# Fitting a helix to a WGR domain

A phenylalanine on a helix of the target, a DNA-binding WGR domain protein from Zhihengliuella, sits amid a hydrophobic patch shared with the neighboring strands. A 90-residue minibinder lays its first helix across this patch. All structures and binding outcomes here come from computation, not measurement.

Target: MAIIRTFRRNDDGSLDFREAWYESYEDDTLGQFVVNHGAVGHTSTTKDVKDVDEETGASLLAAFEAQCAEDGYAEIPVEQQFWAIAQWPAKTAGAYAERLRDTAVQVLTGHLAWRGLGTIERTSFGTGTLNLHILTPDAKKVVPALKAAVREHDLDLAKLRIGVAPYSEPTVLKQKHPSPPKPFSID

Starting binder: SKEDLEEVKFIVAFMVALLKIQVKKAKRKLGLKIGVEITVEVDENFNVKLEIEIEESDSKKSKIFKKIAKAKVKEAKKEIEQWIKDFLSQ

Modelled complex:
Amino acid sequence: MAIIRTFRRNDDGSLDFREAWYESYEDDTLGQFVVNHGAVGHTSTTKDVKDVDEETGASLLAAFEAQCAEDGYAEIPVEQQFWAIAQWPAKTAGAYAERLRDTAVQVLTGHLAWRGLGTIERTSFGTGTLNLHILTPDAKKVVPALKAAVREHDLDLAKLRIGVAPYSEPTVLKQKHPSPPKPFSID
Amino acid sequence: SKEDLEEVKFIVAFMVALLKIQVKKAKRKLGLKIGVEITVEVDENFNVKLEIEIEESDSKKSKIFKKIAKAKVKEAKKEIEQWIKDFLSQ
Repeated sequence: MAIIRTFRRNDDGSLDFREAWYESYEDDTLGQFVVNHGAVGHTSTTKDVKDVDEETGASLLAAFEAQCAEDGYAEIPVEQQFWAIAQWPAKTAGAYAERLRDTAVQVLTGHLAWRGLGTIERTSFGTGTLNLHILTPDAKKVVPALKAAVREHDLDLAKLRIGVAPYSEPTVLKQKHPSPPKPFSID
Repeated sequence: SKEDLEEVKFIVAFMVALLKIQVKKAKRKLGLKIGVEITVEVDENFNVKLEIEIEESDSKKSKIFKKIAKAKVKEAKKEIEQWIKDFLSQ
């Protein structure tokens, strides 16, 4: 599923977002077109157009892009974005670590999407760790959002660590959670 | 407010995009290749101007299409105006 995600920087420094996609219903030629929009870091608003075919969805995506451009929205180049790493200990058998990964991906994907805070691009296992690699337009707001998501769901907040790095310098990770900061590694 | 106007223009653009697709499909179903243009304007007082311009043609199918298309535009304008009214009443 391809998502078009655009942003606009306001005069006060805040960031607004608009994203849209088409998704087919299971085993169907029809689906829905969805728009999600709001202020980055805050719960968003959705609007959907149900029971439309893929051709209609593509036309609505094109209209979405045109309206966003007219309103001053644009994609944020990845070079202006950040990596955020959500990390847990994963020293148990492979099945446990895989279940933890799958749960974390499911929980965080939705929580981040509702707030325009980015996407999980990949997962990795380091020496005794599970790492979720999140590409985010807002490093300051993503940290508290991750903590809130973990607190609200079946994930271990007490063992969560979060590191942040600029997109172009992925090895320069700085721990943002917990305090005080300690060296942070995904290896 | 300016923020309300921006939100209304954004949502109305989707409602009009769907209308344009529906009109294009009706034209295609009748095998017509005539030009059709739909325009929308929302002013600072939230008044909606939704208009359709259809290339002149004397064919029987073109007359059927014009009737269908104008009915769809009238219905869409009514829906847009109702949505705006509900939005501003929040």

That phenylalanine is the target's F64, and the binder's F10 and F14 both touch it at the outset. Each candidate carries one or two binder substitutions and is compared with the parent, the best design so far.

## Along the binder's first helix

Q: Does the E7T, I21T variant hold on to the target more tightly?

A: Seemingly yes, by prediction. E7 lies against the target's H37, which T7 only grazes. I21 touches the target's T56, S59 and L60, while T21 keeps just T56. Reduced contact does not explain the gain, and neither substitution can be credited alone. Both carry forward.

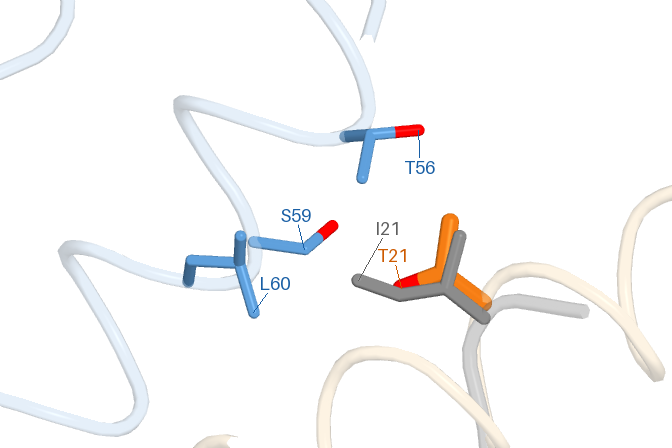
I21T beside the target's T56, S59 and L60, with the old side chain gray, the new one orange and target residues blue. Throughout, dashed lines are the polar contacts of just the one model drawn; the discussion ignores those that don't recur across predictions.

Q: Suppose L18W were present. Would this become a poorer binder?

A: Yes, a far poorer one, the model predicts. L18 rests against the target's strand residue V49, whereas the tryptophan candidate has no reliable placement. The double ring is probably too bulky here. L18 stays.

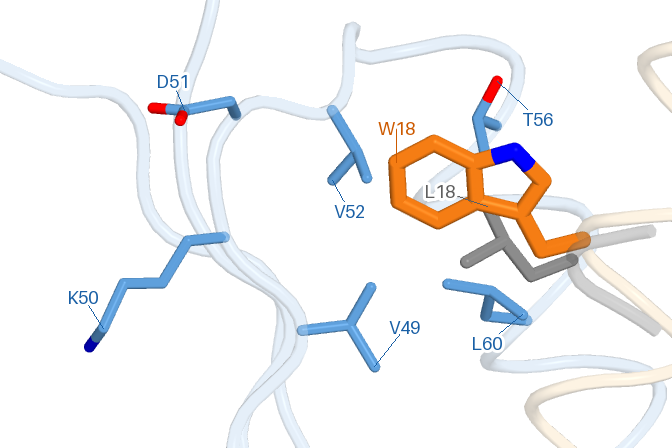
L18W near the target's V49, V52, T56 and L60.

Q: Does K25M sacrifice binding strength?

A: Yes, predicted strength is sacrificed. K25 forms a salt bridge with the target's loop residue D53 and a hydrogen bond to its T56. Methionine has similar reach but no charge, which may be why the model cannot settle on a pose. The parent keeps K25.

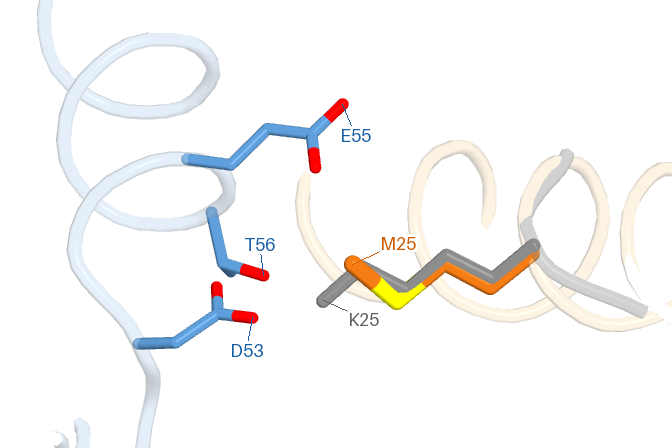
K25M with the target's D53, E55 and T56.

## Opposite the target's Q67

Q: Does the A13Y variant grip the target more tightly?

A: Seemingly not; its modelled grip loosens greatly. The small A13 sits against the target's helical Q67, and with tyrosine the bound arrangement becomes uncertain. A large ring may prop the two helices apart, so alanine remains.

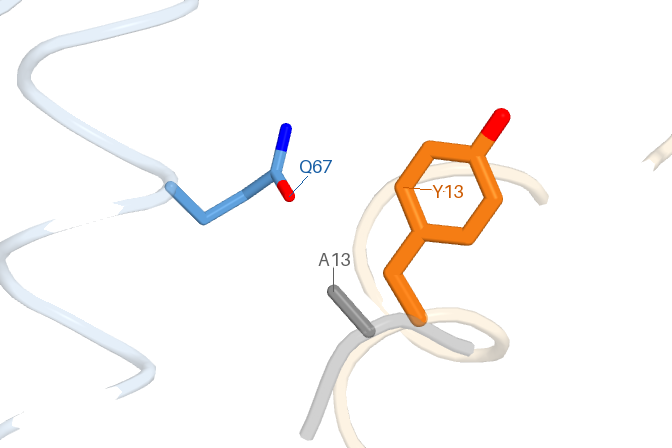
A13Y facing the target's Q67.

Q: Suppose F10D and A17V were present together. Would binding suffer?

A: Yes, severely, according to the prediction. F10 touches the target's R18, V35, H37, F64 and Q67, while A17 brushes its L60 and A63. No dependable complex emerges. Burying a carboxylate could be costly, as could crowding position 17, but the pair cannot be separated. Neither is kept.

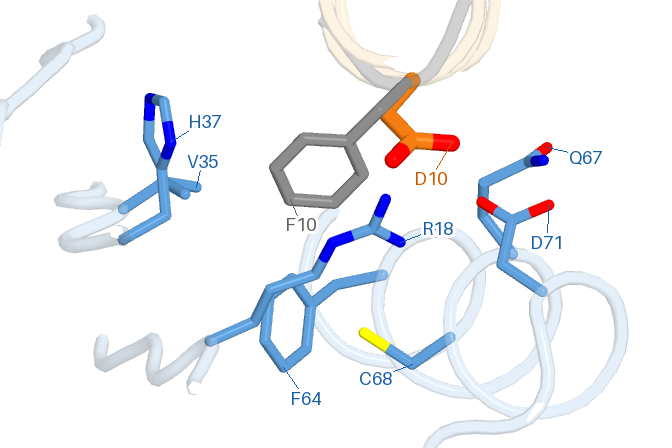
F10D, laid onto the parent's pose, among the target's R18, V35, H37, F64 and Q67.

Q: Does F10L sacrifice binding strength?

A: No, predicted strength improves. Of the ring's partners, leucine retains only the target's Q67, but the binder's F14 and L18 now reach the target's L60. An unfavorable approach between the binder's E6 and the target's D71 also disappears, as do A13's contact with Q67 and K25's hydrogen bond to T56. A smaller, still hydrophobic side chain may let the helix settle better. This candidate becomes the parent.

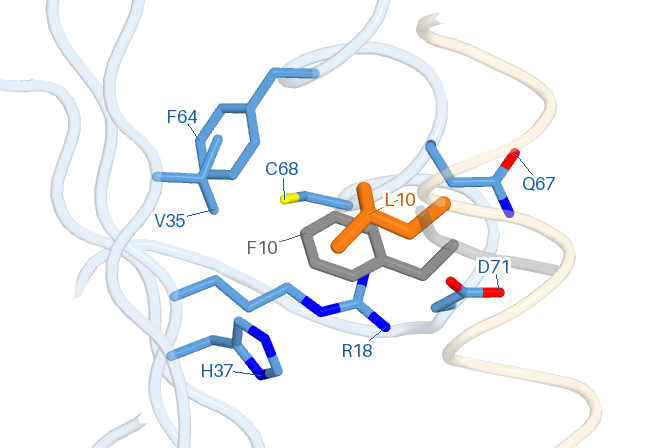
F10L with the target's R18, V35, H37, F64 and Q67.

## The hydrophobic patch and its polar borders

Q: Does the A17L, K25L variant hold on more tightly?

A: Seemingly not; its computed hold is much weaker, with no trustworthy pose. In the parent, A17 nestles against the target's L60 and K25 pairs with its D53. The candidate adds bulk at one site and removes charge at the other. Either could hurt, and both are dropped.

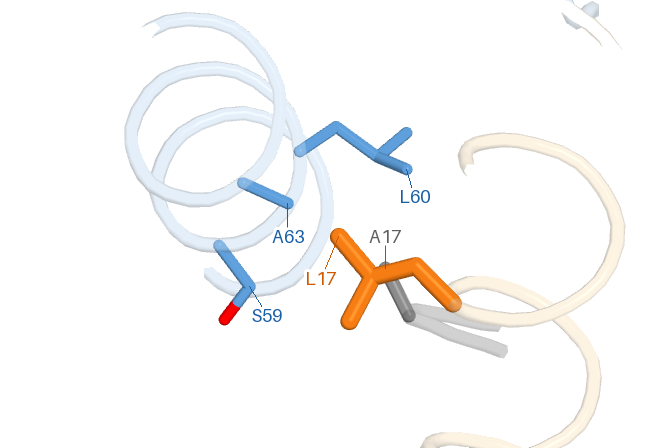
A17L beside the target's S59, L60 and A63.

Q: Suppose E6K were present. Would this make a poorer binder?

A: Yes, a much poorer one is predicted. E6 forms a salt bridge with R8 on a target strand, and the lysine candidate cannot be placed with confidence. Reversing the charge presumably turns attraction into repulsion. E6 stays.

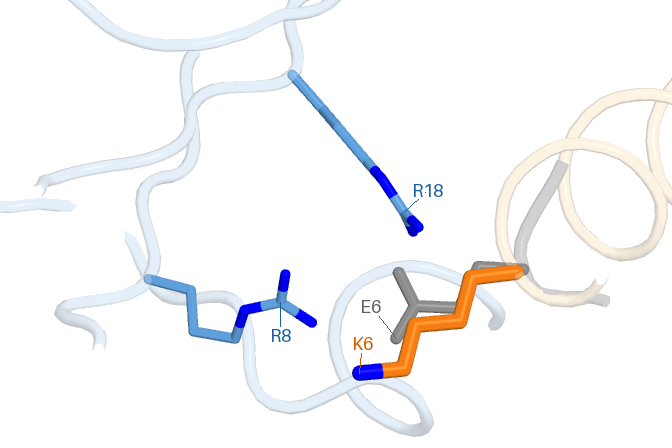
E6K near the target's R8 and R18.

Q: Does A17L on its own sacrifice binding strength?

A: Yes, much of the predicted strength is lost. Even with K25 intact, replacing the alanine that meets the target's L60 leaves the pose unresolved. Leucine suits a hydrophobic neighbor chemically, so lack of room is the likelier problem. The parent is unchanged.

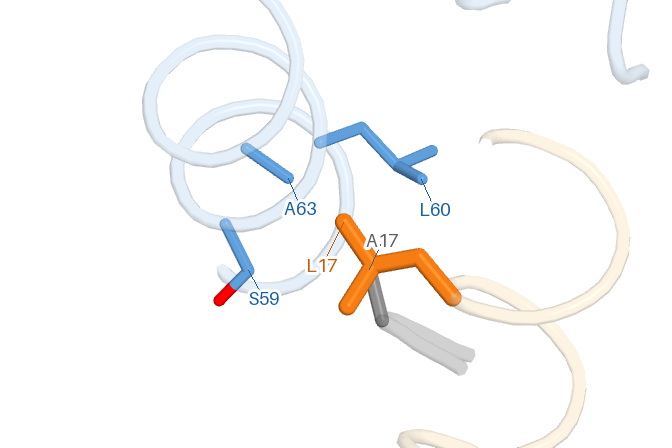
A17L alone, with the target's S59, L60 and A63.

Q: Does the A17R variant grip more tightly?

A: Seemingly not; its modelled grip slackens sharply. A long, charged side chain replaces the methyl group beside the target's L60, and no convincing complex results. Valine, leucine and arginine all appear in weaker candidates, suggesting that this spot needs something small. A17 remains.

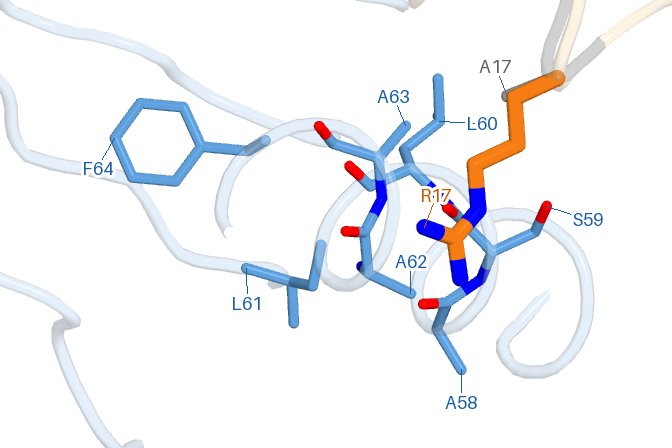
A17R, laid onto the parent's pose, beside the target's S59, L60, A63 and F64.

Q: Suppose F14Y were present. Would the binder be poorer for it?

A: Yes, far poorer in the prediction. F14 sits among the target's F33, V35, L60 and F64, but the tyrosine version has no secure pose. Its added hydroxyl probably finds neither space nor a hydrogen-bonding partner in this oily pocket. The substitution is discarded.

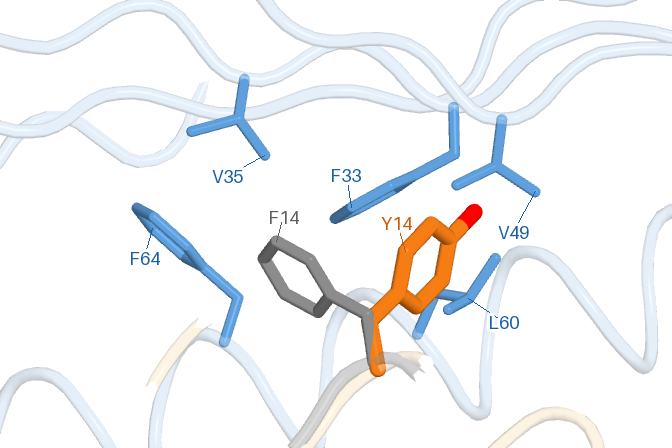
F14Y, laid onto the parent's pose, among the target's F33, V35, V49, L60 and F64.

Q: Does T21H sacrifice binding strength?

A: Yes, predicted strength falls steeply. T21 lies against the target's T56, and histidine leaves the binder's placement in doubt. Isoleucine and threonine both fit here, so the ring's shape may be the obstacle. T21 is retained.

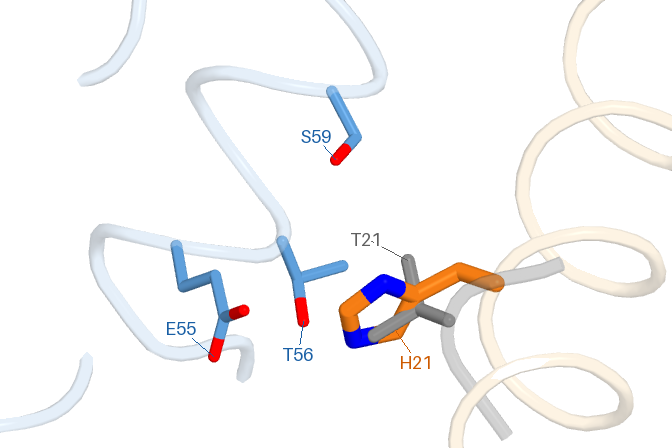
T21H next to the target's E55, T56 and S59.

Q: Does the K9W, F14K variant hold on more tightly?

A: Seemingly not; its computed hold is far looser, and its pose unreliable. K9 only skims the target's Q67 and E70, whereas F14 fills the hydrophobic pocket. A charge in that pocket is the likelier culprit, though the tryptophan may contribute. Neither carries forward.

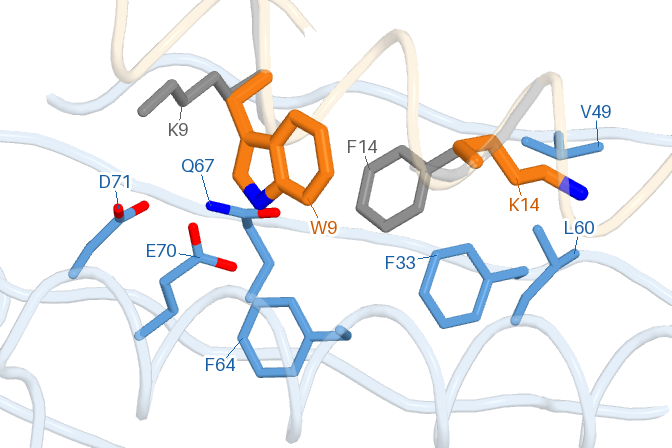
F14K and K9W, laid onto the parent's pose, with the target's F33, L60, F64, Q67 and E70.

## The rim and the pocket

Q: Suppose T7W were present. Would this become a poorer binder?

A: No, a better one, the model predicts. T7 has no consistent contact with the target, while W7 lies against the target's strand residues H37 and K47. The broad ring plausibly covers the histidine and the hydrocarbon stem of the lysine, beyond threonine's reach. W7 joins the parent.

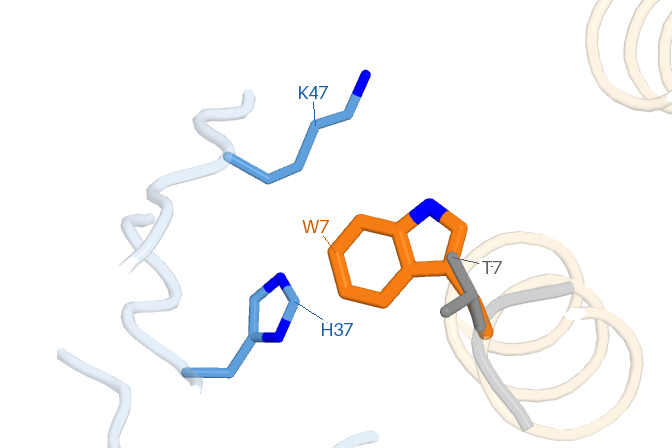
T7W against the target's H37 and K47.

Q: Does R28Y sacrifice binding strength?

A: Yes, a great deal of it, by prediction. R28 forms a salt bridge with the target's helical E55, while tyrosine makes no lasting contact. The binder's T21 also parts from the target's T56, hinting that the bridge holds down this end of the helix. R28 stays.

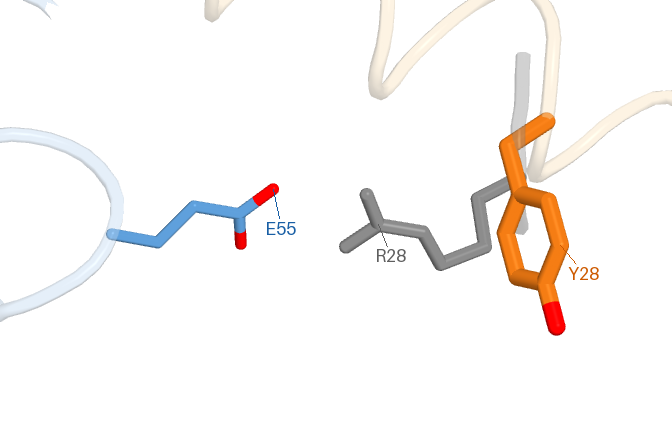
R28Y near the target's E55.

Q: Does the F14M variant grip the target more tightly?

A: Seemingly not; its predicted grip stays similar. Methionine keeps the target's F33, V35 and L60 but loses F64, while the binder's W7 gains contact with V35. These shifts may offset each other, and the pocket apparently does not require a ring. The parent stands.

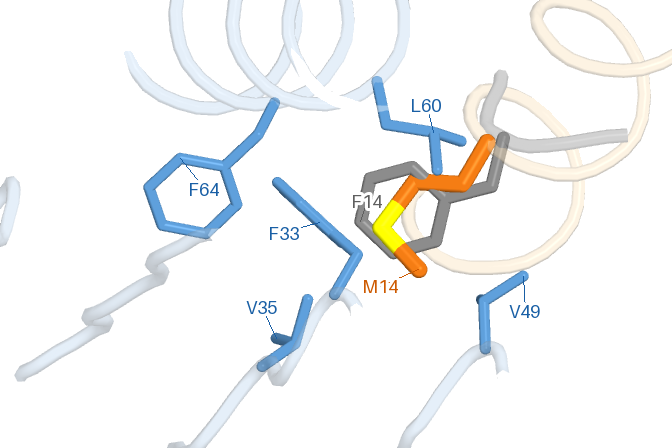
F14M among the target's F33, V35, V49, L60 and F64.

Q: Suppose F14L were present. Would binding suffer?

A: No, it is predicted to improve. Leucine keeps the target's F33, L60 and F64 and gives up V35, which the binder's W7 now touches. Unlike methionine, it preserves the F64 contact, so a compact, branched hydrophobe may fit best. This candidate becomes the parent.

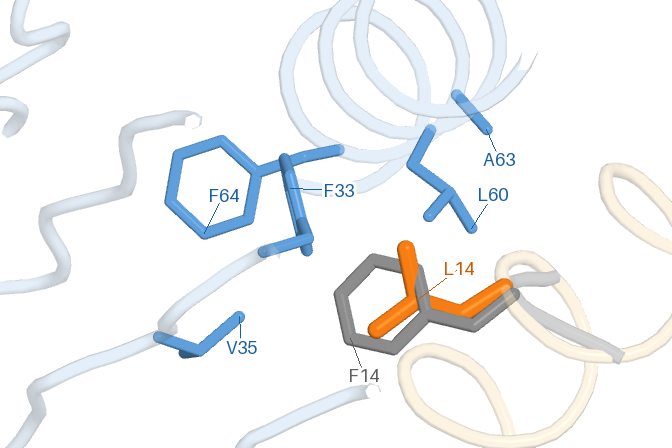
F14L among the target's F33, V35, L60, A63 and F64.

Q: Does R28K sacrifice binding strength?

A: Yes, predicted strength is sacrificed. Lysine keeps the positive charge but does not sustain the salt bridge to the target's E55. The binder also loses K24's bridge to E55 and T21's hydrogen bond to the target's S59. Arginine's longer reach and broader charged tip probably matter, and R28 is retained.

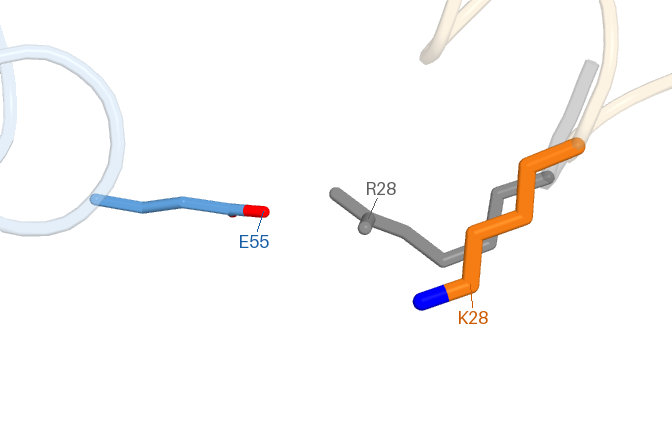
R28K near the target's E55.

## What the target asks of a binder

The best design overall is the F14L candidate, which differs from the start by E7W, F10L, F14L and I21T. It is predicted to bind far better than the starting binder, with a confidently modelled interface.

Final binder: SKEDLEWVKLIVALMVALLKTQVKKAKRKLGLKIGVEITVEVDENFNVKLEIEIEESDSKKSKIFKKIAKAKVKEAKKEIEQWIKDFLSQ

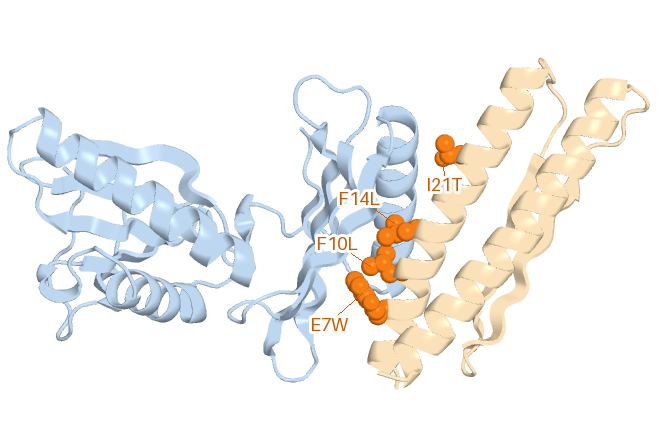
The final complex, with the target pale blue, the binder pale orange and side chains that differ from the start as orange spheres.

The predictions favor a helix with moderately sized hydrophobes at its center. The binder's L10 meets the target's R18, F64 and Q67, its L14 meets F33, L60 and F64, and its L18 meets V49 and L60. Alanines at binder positions 13 and 17 allow a close approach to the target's Q67 and L60, and a compact threonine at 21 touches T56 and hydrogen-bonds to S59. A large ring is welcome at binder position 7, over the target's V35, H37 and K47.

They also favor complementary charges at both ends: the binder's E6 for the target's R8, K25 for D53, and K24 and R28 for E55, with arginine preferred over lysine at 28. They disfavor added bulk at binder positions 13, 17 and 18, histidine at 21, a hydroxyl or probably a charge in the pocket around 14, and removing or reversing the charges at 6, 25 and 28.